The starting design is a 124-residue nanobody modelled against bS16, a protein of the bacterial small ribosomal subunit.

Target: MAVSIRFRRGGRRNRAFYRIVVADSRSPRDGKFIENIGYYDPLPDPEVVEIKKDRMIYWLEKGAQPTSNLKSILKRNKIWQELQLQLKNSEVKSNQEESVETGMDTEPRVETEVETEQGGYDD

Starting binder: EVQLVESGGGVVQPGGSLRLSCAASGFTFRSVSMYWYRQAAGIERELIAAISFAGYTKYVDSVKGRFTISRDNSENTMYLQMNSLRAEDTGLYYCARLDIPDDGDRDGFFTKSWGQGTLVTVSS

Structure prediction before any mutation:
Amino acid sequence: MAVSIRFRRGGRRNRAFYRIVVADSRSPRDGKFIENIGYYDPLPDPEVVEIKKDRMIYWLEKGAQPTSNLKSILKRNKIWQELQLQLKNSEVKSNQEESVETGMDTEPRVETEVETEQGGYDD
Amino acid sequence: EVQLVESGGGVVQPGGSLRLSCAASGFTFRSVSMYWYRQAAGIERELIAAISFAGYTKYVDSVKGRFTISRDNSENTMYLQMNSLRAEDTGLYYCARLDIPDDGDRDGFFTKSWGQGTLVTVSS
């Protein structure tokens, strides 16, 4: 089952706002949804975007697809970048913890004229 | 129960500084964005600053460069450092959290949880 994260229109005729919902991709845009995880109010300046961070991360990890409209709004509010960083950090932490627990070899890095922690080798 | 308690208001001369605090309880503070609003006499509350759960900040133009919003997730507290205060900054300052209903199928509206406000008076 494909799952999307998208806007669902709410509010009154002359005062609209949007819920951010998780729904089956086959469901109508304003039909049934699985979970309400945020909202977007475009009228204020600056605009207001709020999400339930842990729920958004959970669904993104399960492969839920944000619509392009939602992604654009999250990006301009700096939320998308933080979510992506947290997803990366969770994945990196898990890998690092596994490596550390198995007792992996770690070579010391020696500072040289042009060496960096990530890639520099002998000068 | 969500509770928000503002403090740090007072009387200050123009050009002075104040630091407002917002103590939060009843929710997972580190996971939500937080907001400062102010209300001058005879005017509706206006958003002046916001800080996301990731620490990104936004300000209205009238306070940019003078006010700094910050948060301390270990203390469940948001702050507003106000510098170079002007007479037009006088008002009641509120912290706010936006409530997102948990109900999946409910056709509810979001609401704002507010504190009681803390009064800032800038007088010559």

Numbering runs sequentially along each chain, with no antibody scheme. The binder's CDR1 meets the target strand carrying V48 and E50, while CDR2 reaches the helical stretch around the target's N77 and E82. CDR3 spreads across the target's strands, from K52 over to Y39, F17 and R19.

The structures and binding effects here all come from computation, and none has been measured. Each design is built from, and compared with, the best so far, called the incumbent.

## Leucine at 104

The binder's G104, in CDR3, makes no lasting contact with the target. Is G104→L affinity-enhancing, affinity-reducing or affinity-neutral?

Prediction: Affinity-neutral. Leucine finds no stable partner either, which probably explains why its bulk makes little difference. The starting design remains the incumbent.

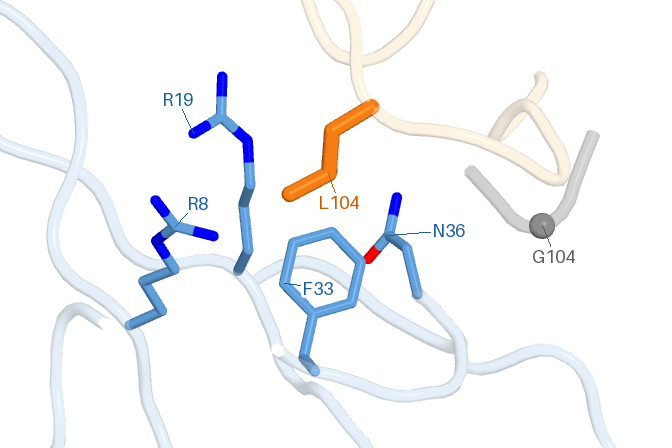
G104→L near target R8, R19, F33 and N36 (blue), with the old residue in gray overlaid on the new pose and the new one in orange. Only one of the repeated predictions is pictured each time, with dashes for its possible hydrogen bonds; the text counts only contacts that most of the models share.

## Serine at 54, proline at 110

Binder A54 rests against target E82, and binder F110 against target F17 and Y39. Imagine a version differing only by A54→S and F110→P. How would its affinity compare?

Prediction: Higher affinity, making this the new incumbent. Serine stays against E82 and adds a hydrogen bond to the backbone of target K78. Proline keeps both aromatic partners and may stiffen CDR3. Either swap could be responsible, and both carry forward.

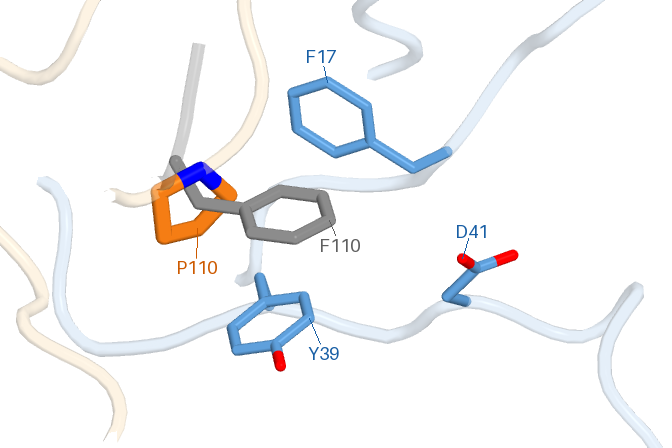
F110→P beside target F17, Y39 and D41.

## Threonine at 33

Binder S33 hydrogen-bonds to target E50 through both backbone and side chain. How would S33→T change the interaction?

Prediction: It likely wouldn't change it. Threonine also has a hydroxyl and preserves the same bonds. Elsewhere, binder F109 picks up target R12 without evident benefit. The incumbent stays.

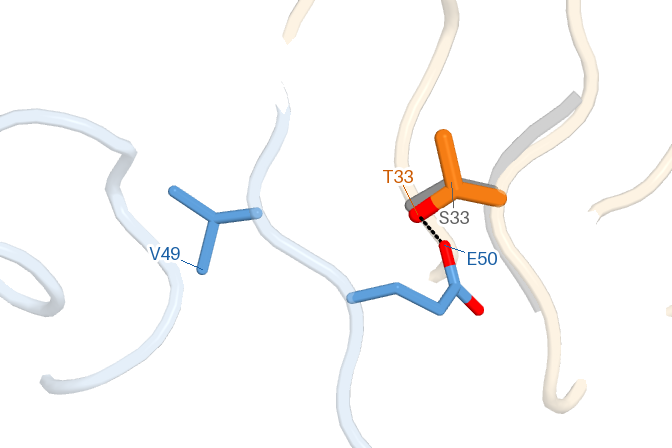
S33→T beside target V49 and E50.

## Swaps at 53, 100 and 106

Binder F53 nestles among target I51, K53, I79 and E82. Binder I100 lies against target G38, E50, I51 and K52, and the backbone of binder R106 bonds to target R19. If you tried F53→N, I100→Y and R106→E together, what would you anticipate?

Prediction: A decline, so the swaps are dropped. The binder shifts, with N53 only grazing target V49 and I79, and E106 grazing target G11. Its Y100 moves to target F17, Y39, D41 and V48, and its Y35 loses V48 and E50. New contacts, including a salt bridge from binder K58 to target D45, apparently cannot make up for the original fit.

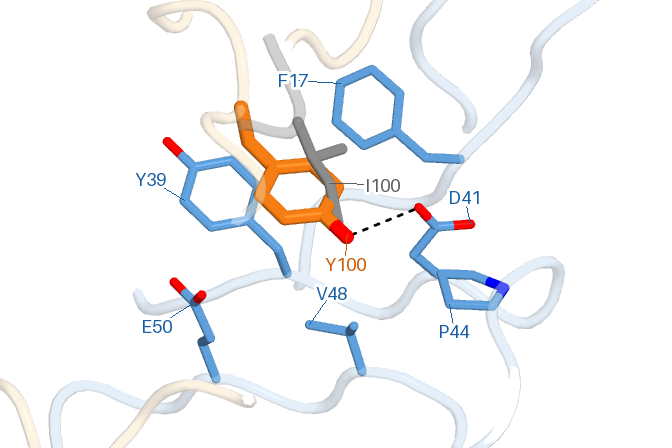
I100→Y among target F17, Y39, D41 and V48, with the old binder overlaid on the new pose.

## Arginine at 35, aspartate at 56

Binder Y35 touches target V48 and hydrogen-bonds to E50, while binder Y56 leans on target N77 and K78. Is a design with Y35→R and Y56→D a stronger or weaker binder than the incumbent?

Prediction: Far weaker, and it is discarded. The binder can no longer be placed reliably, so there are no new contacts to read. Trading aromatic surfaces for charges plausibly undermines the fit, though neither swap can be singled out.

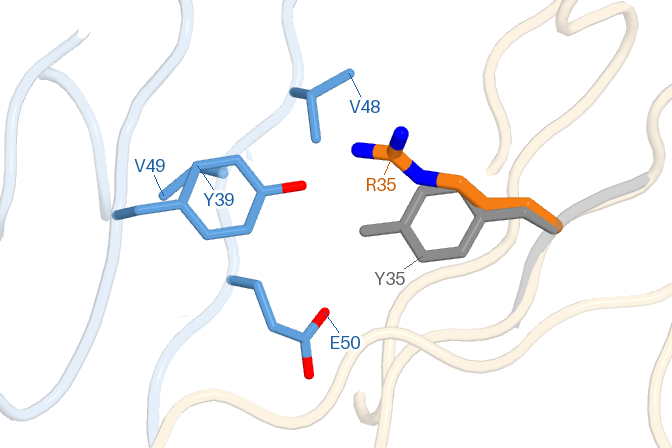
Y35→R overlaid on the earlier pose, near target Y39, V48, V49 and E50.

## Glutamate at 100

Binder I100 sits against target G38, E50, I51 and K52. Does I100→E count as affinity-enhancing, affinity-reducing or affinity-neutral?

Prediction: Strongly affinity-reducing, so isoleucine stays. No trustworthy pose emerges. A likely reason is the cost of partly burying a negative charge next to the target's own E50.

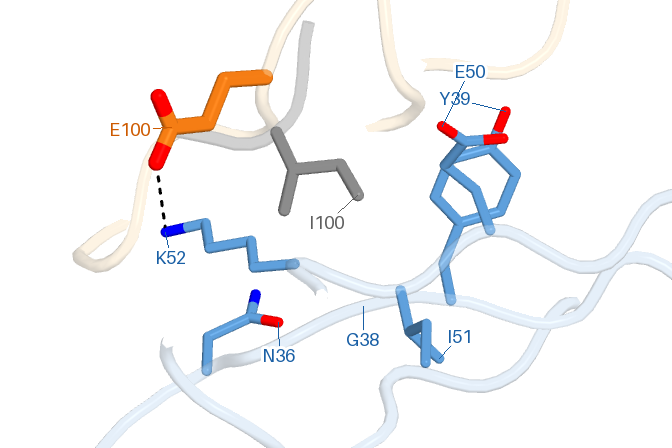
I100→E near target G38, E50, I51 and K52.

## Swaps at 31, 53 and 101

Binder S31 just brushes target K53, binder F53 contacts target I51, K53, I79 and E82, and the backbone of binder P101 bonds to target K52. Picture the incumbent with S31→D, F53→Y and P101→D. How would its affinity compare?

Prediction: Lower affinity, and the incumbent holds. D31 and D101 form salt bridges with target K53 and K52 respectively, but binder D102 loses its own bridge to K52. Y53 also gives up I51 and I79. The new charge pairs may not repay that lost hydrophobic contact.

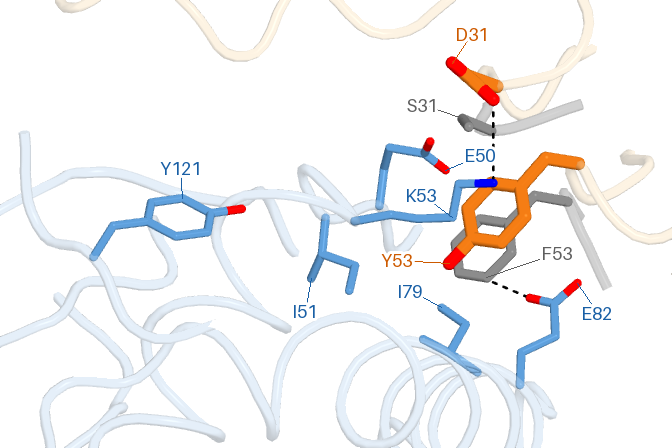
F53→Y and S31→D near target I51, K53, I79 and E82.

## Tyrosine at 53, glutamate at 102

Binder F53 reaches the target's hydrophobic I51 and I79, and binder D102 forms a salt bridge with target K52. How would F53→Y with D102→E change the interaction?

Prediction: It would weaken it, so neither is kept. Tyrosine again touches only target K53 and E82, perhaps because its hydroxyl suits the oily patch poorly. The longer E102 merely skims target N36 and K52. Either loss could matter.

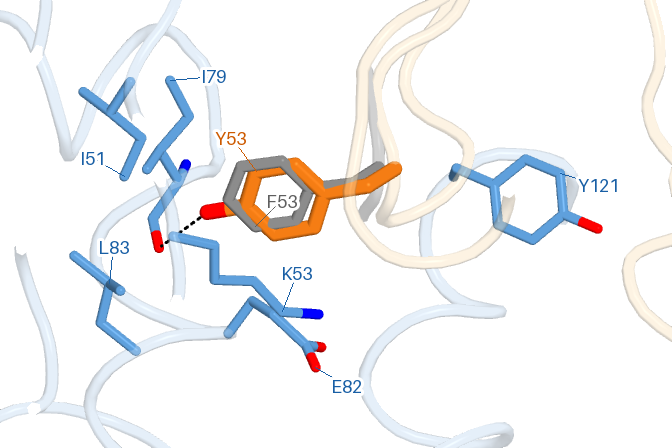
F53→Y near target I51, K53, I79, E82 and L83.

## Threonine at 54

Binder S54 bonds to the backbone of target K78 and touches E82. What would you expect from S54→T?

Prediction: A decline, so serine stays. Threonine keeps E82 but loses the hydrogen bond. Its extra methyl probably stops the hydroxyl from lining up with the backbone.

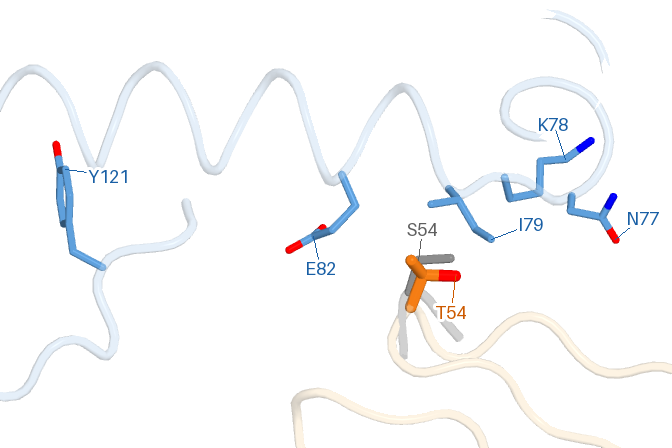
S54→T beside target N77, K78, I79 and E82.

## Phenylalanine at 100, glycine at 109

Binder I100 covers target G38 and E50 through K52, while binder F109 lies against target R15 and F17. Do I100→F and F109→G together make a stronger or weaker binder?

Prediction: Weaker, and the incumbent stands. F100 keeps the old partners and adds target Y39, but G109 hardly reaches F17. Both the missing ring at 109 and the added bulk at 100 may contribute.

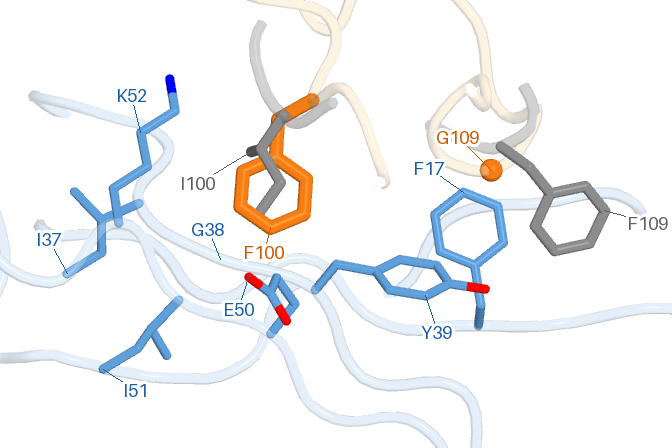
I100→F and F109→G near target F17, G38, Y39, E50 and K52.

## Lysine at 33

Binder S33 hydrogen-bonds to the target's acidic E50. How would you categorise S33→K: affinity-enhancing, affinity-reducing or affinity-neutral?

Prediction: Sharply affinity-reducing, and the swap is dropped. The binder finds no dependable placement. Since threonine is tolerated here, the site probably needs a short hydrogen-bonding group and lacks room for lysine, despite its complementary charge.

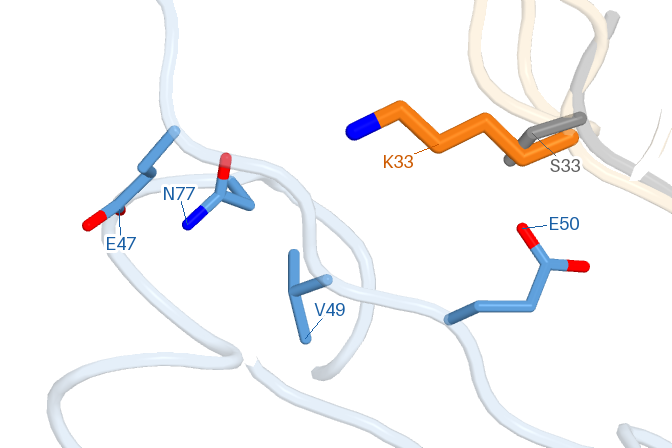
S33→K near target E47, V49, E50 and N77.

## Phenylalanine alone at 100

Binder I100 meets target G38, E50, I51 and K52. Imagine I100→F as the only difference from the incumbent. How would affinity compare?

Prediction: Lower affinity, so isoleucine remains. The ring adds target I37 and Y39, but binder D102 loses its salt bridge to K52. A larger side chain can touch more while fitting less well, here perhaps by nudging the loop.

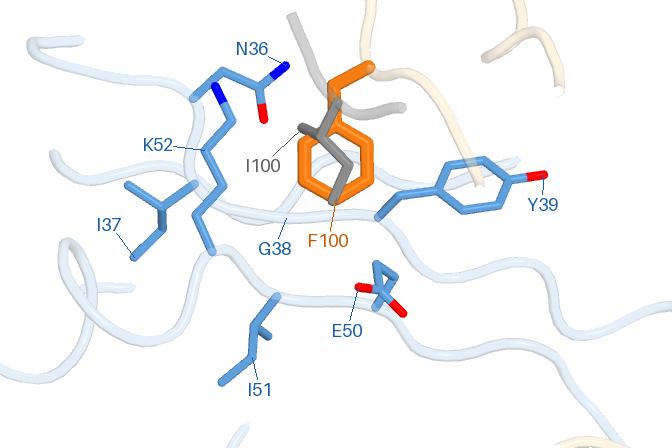
I100→F among target I37, G38, Y39, E50, I51 and K52.

## Tyrosine alone at 100

Binder I100 offers a purely nonpolar surface to target G38, E50, I51 and K52. How would I100→Y change the interaction?

Prediction: It would weaken it greatly, and the incumbent is unchanged. Tyrosine gains target Y39 but loses I51. That modest exchange doesn't explain so large a drop, though a bulky ring with a polar tip may be hard to accommodate.

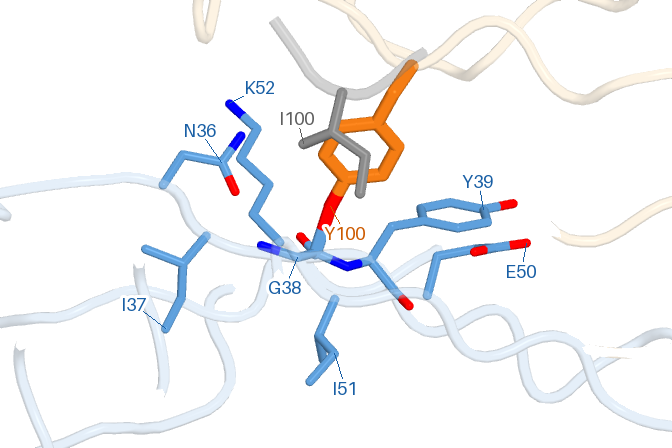
I100→Y near target G38, Y39, E50, I51 and K52.

## Swaps at 30, 101 and 110

Binder R30 grazes target K53, the backbone of binder P101 bonds to target K52, and binder P110 rests on target F17 and Y39. If you tried R30→S, P101→D and P110→F, what would you anticipate?

Prediction: A decline, so none carries forward. S30 remains peripheral, D101 only brushes K52, and F110 misses F17. Binder I100 also loses target G38, and binder D102 its salt bridge. Removing both prolines may loosen CDR3.

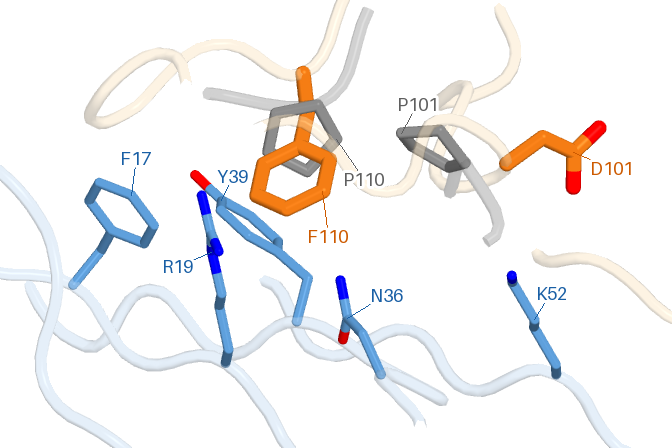
P110→F and P101→D near target F17, R19, Y39 and K52.

## Swaps at 53, 55 and 102

Binder F53 sits among target I51, K53, I79 and E82, binder G55 has no regular partner, and binder D102 pairs with target K52. Is a design with F53→Y, G55→P and D102→E stronger or weaker than the incumbent?

Prediction: Far weaker, and it is set aside. Y53 again loses I51 and I79, although E102 keeps the salt bridge this time. P55 makes no lasting contact, yet the other two swaps fare less badly without it, suggesting that proline strains the CDR2 backbone.

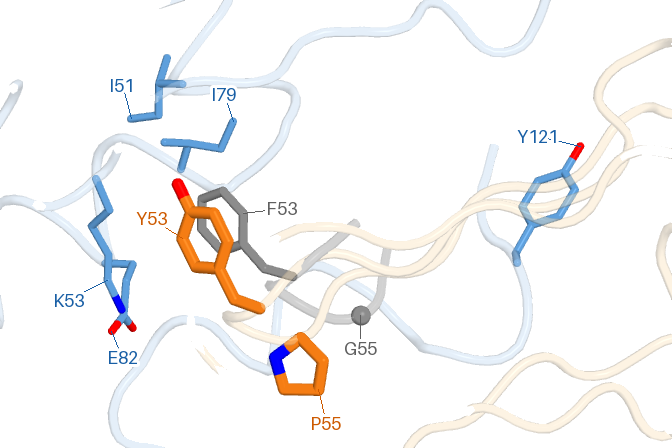
F53→Y and G55→P near target I51, K53, I79 and E82.

## Methionine at 58

Binder K58 lies along target P46 and hydrogen-bonds to target N77 and the backbone of E47. Is K58→M affinity-enhancing, affinity-reducing or affinity-neutral?

Prediction: Heavily affinity-reducing, so lysine stays. The pose becomes too uncertain to interpret. Methionine has a similar slender shape but no amino group, which points to those hydrogen bonds as an important anchor.

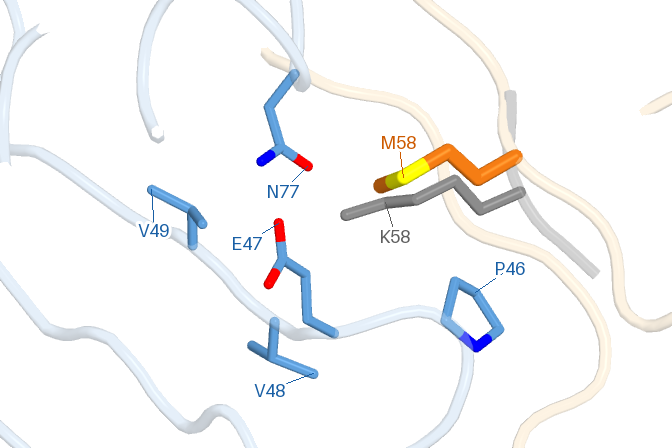
K58→M near target P46, E47 and N77.

## Swaps at 31, 33 and 98

Binder S31 skims target K53, binder S33 bonds to target E50, and binder L98 touches target Y39. Imagine a version with S31→D, S33→T and L98→I. How would its affinity compare?

Prediction: Higher affinity, and all three swaps enter the new incumbent. D31 forms a salt bridge with K53, T33 retains the E50 bonds, and I98 touches both Y39 and E50. Binder I100 also gains target I37. The salt bridge is a plausible contributor, and T33 alone made little difference, but no design isolates D31 or I98.

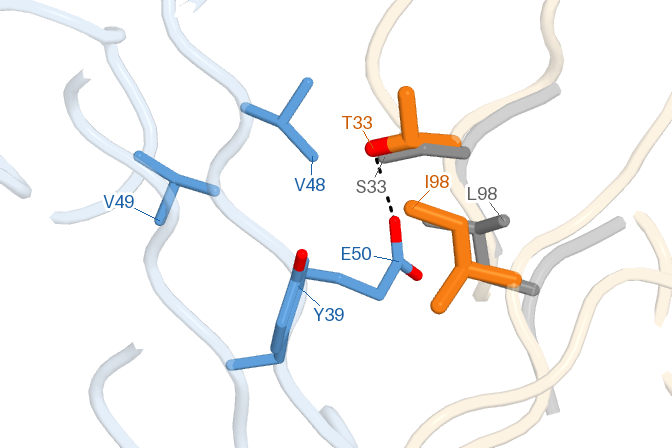
L98→I and S33→T beside target Y39, V48, V49 and E50.

## Asparagine at 52

Binder S52, in CDR2, has no consistent contact with the target. How would S52→N change the interaction?

Prediction: It would strengthen it, and this design becomes the incumbent. Asparagine hydrogen-bonds to the backbone of target N77, probably spanning a gap too wide for serine. Binder F53 now reaches target L83 as well, while binder I100 lets go of I37.

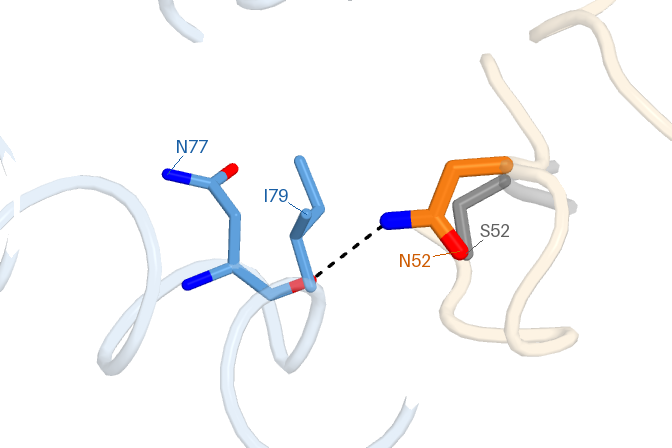
S52→N beside target N77 and I79.

## What this target wants

The best design carries S31→D, S33→T, S52→N, A54→S, L98→I and F110→P. It is predicted to bind far better than the start, with a confidently modelled interface.

Final binder: EVQLVESGGGVVQPGGSLRLSCAASGFTFRDVTMYWYRQAAGIERELIAAINFSGYTKYVDSVKGRFTISRDNSENTMYLQMNSLRAEDTGLYYCARIDIPDDGDRDGFPTKSWGQGTLVTVSS

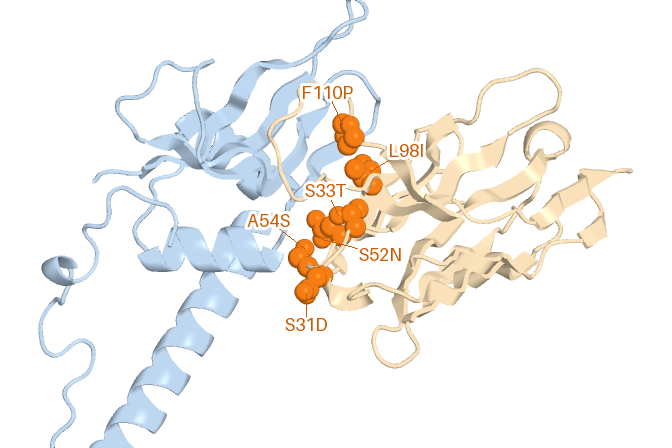
The final complex, with the target in pale blue, the binder in pale orange and the side chains changed from the start as orange spheres.

The predictions favor closely fitted hydrophobic side chains: phenylalanine at binder position 53 against target I51, I79 and L83, and isoleucine at 100 against target G38 and I51. In the best design, binder F109 and P110 cover the target's F17 and Y39, and the tyrosines at 35 and 56 remain, though those were only replaced together.

Around these, the predictions favor polar groups with matching reach. Serine or threonine at binder position 33 suits target E50. Binder N52, S54 and K58 bond to the target backbone at N77, K78 and E47 respectively, while binder D31 and D102 pair with target K53 and K52.

They argue against aromatic rings or glutamate at binder position 100, lysine at 33, threonine at 54 and methionine at 58. Tyrosine at 53, proline at 55, aspartate at 101 and glutamate at 102 also look unfavorable, though that evidence comes only from combined swaps.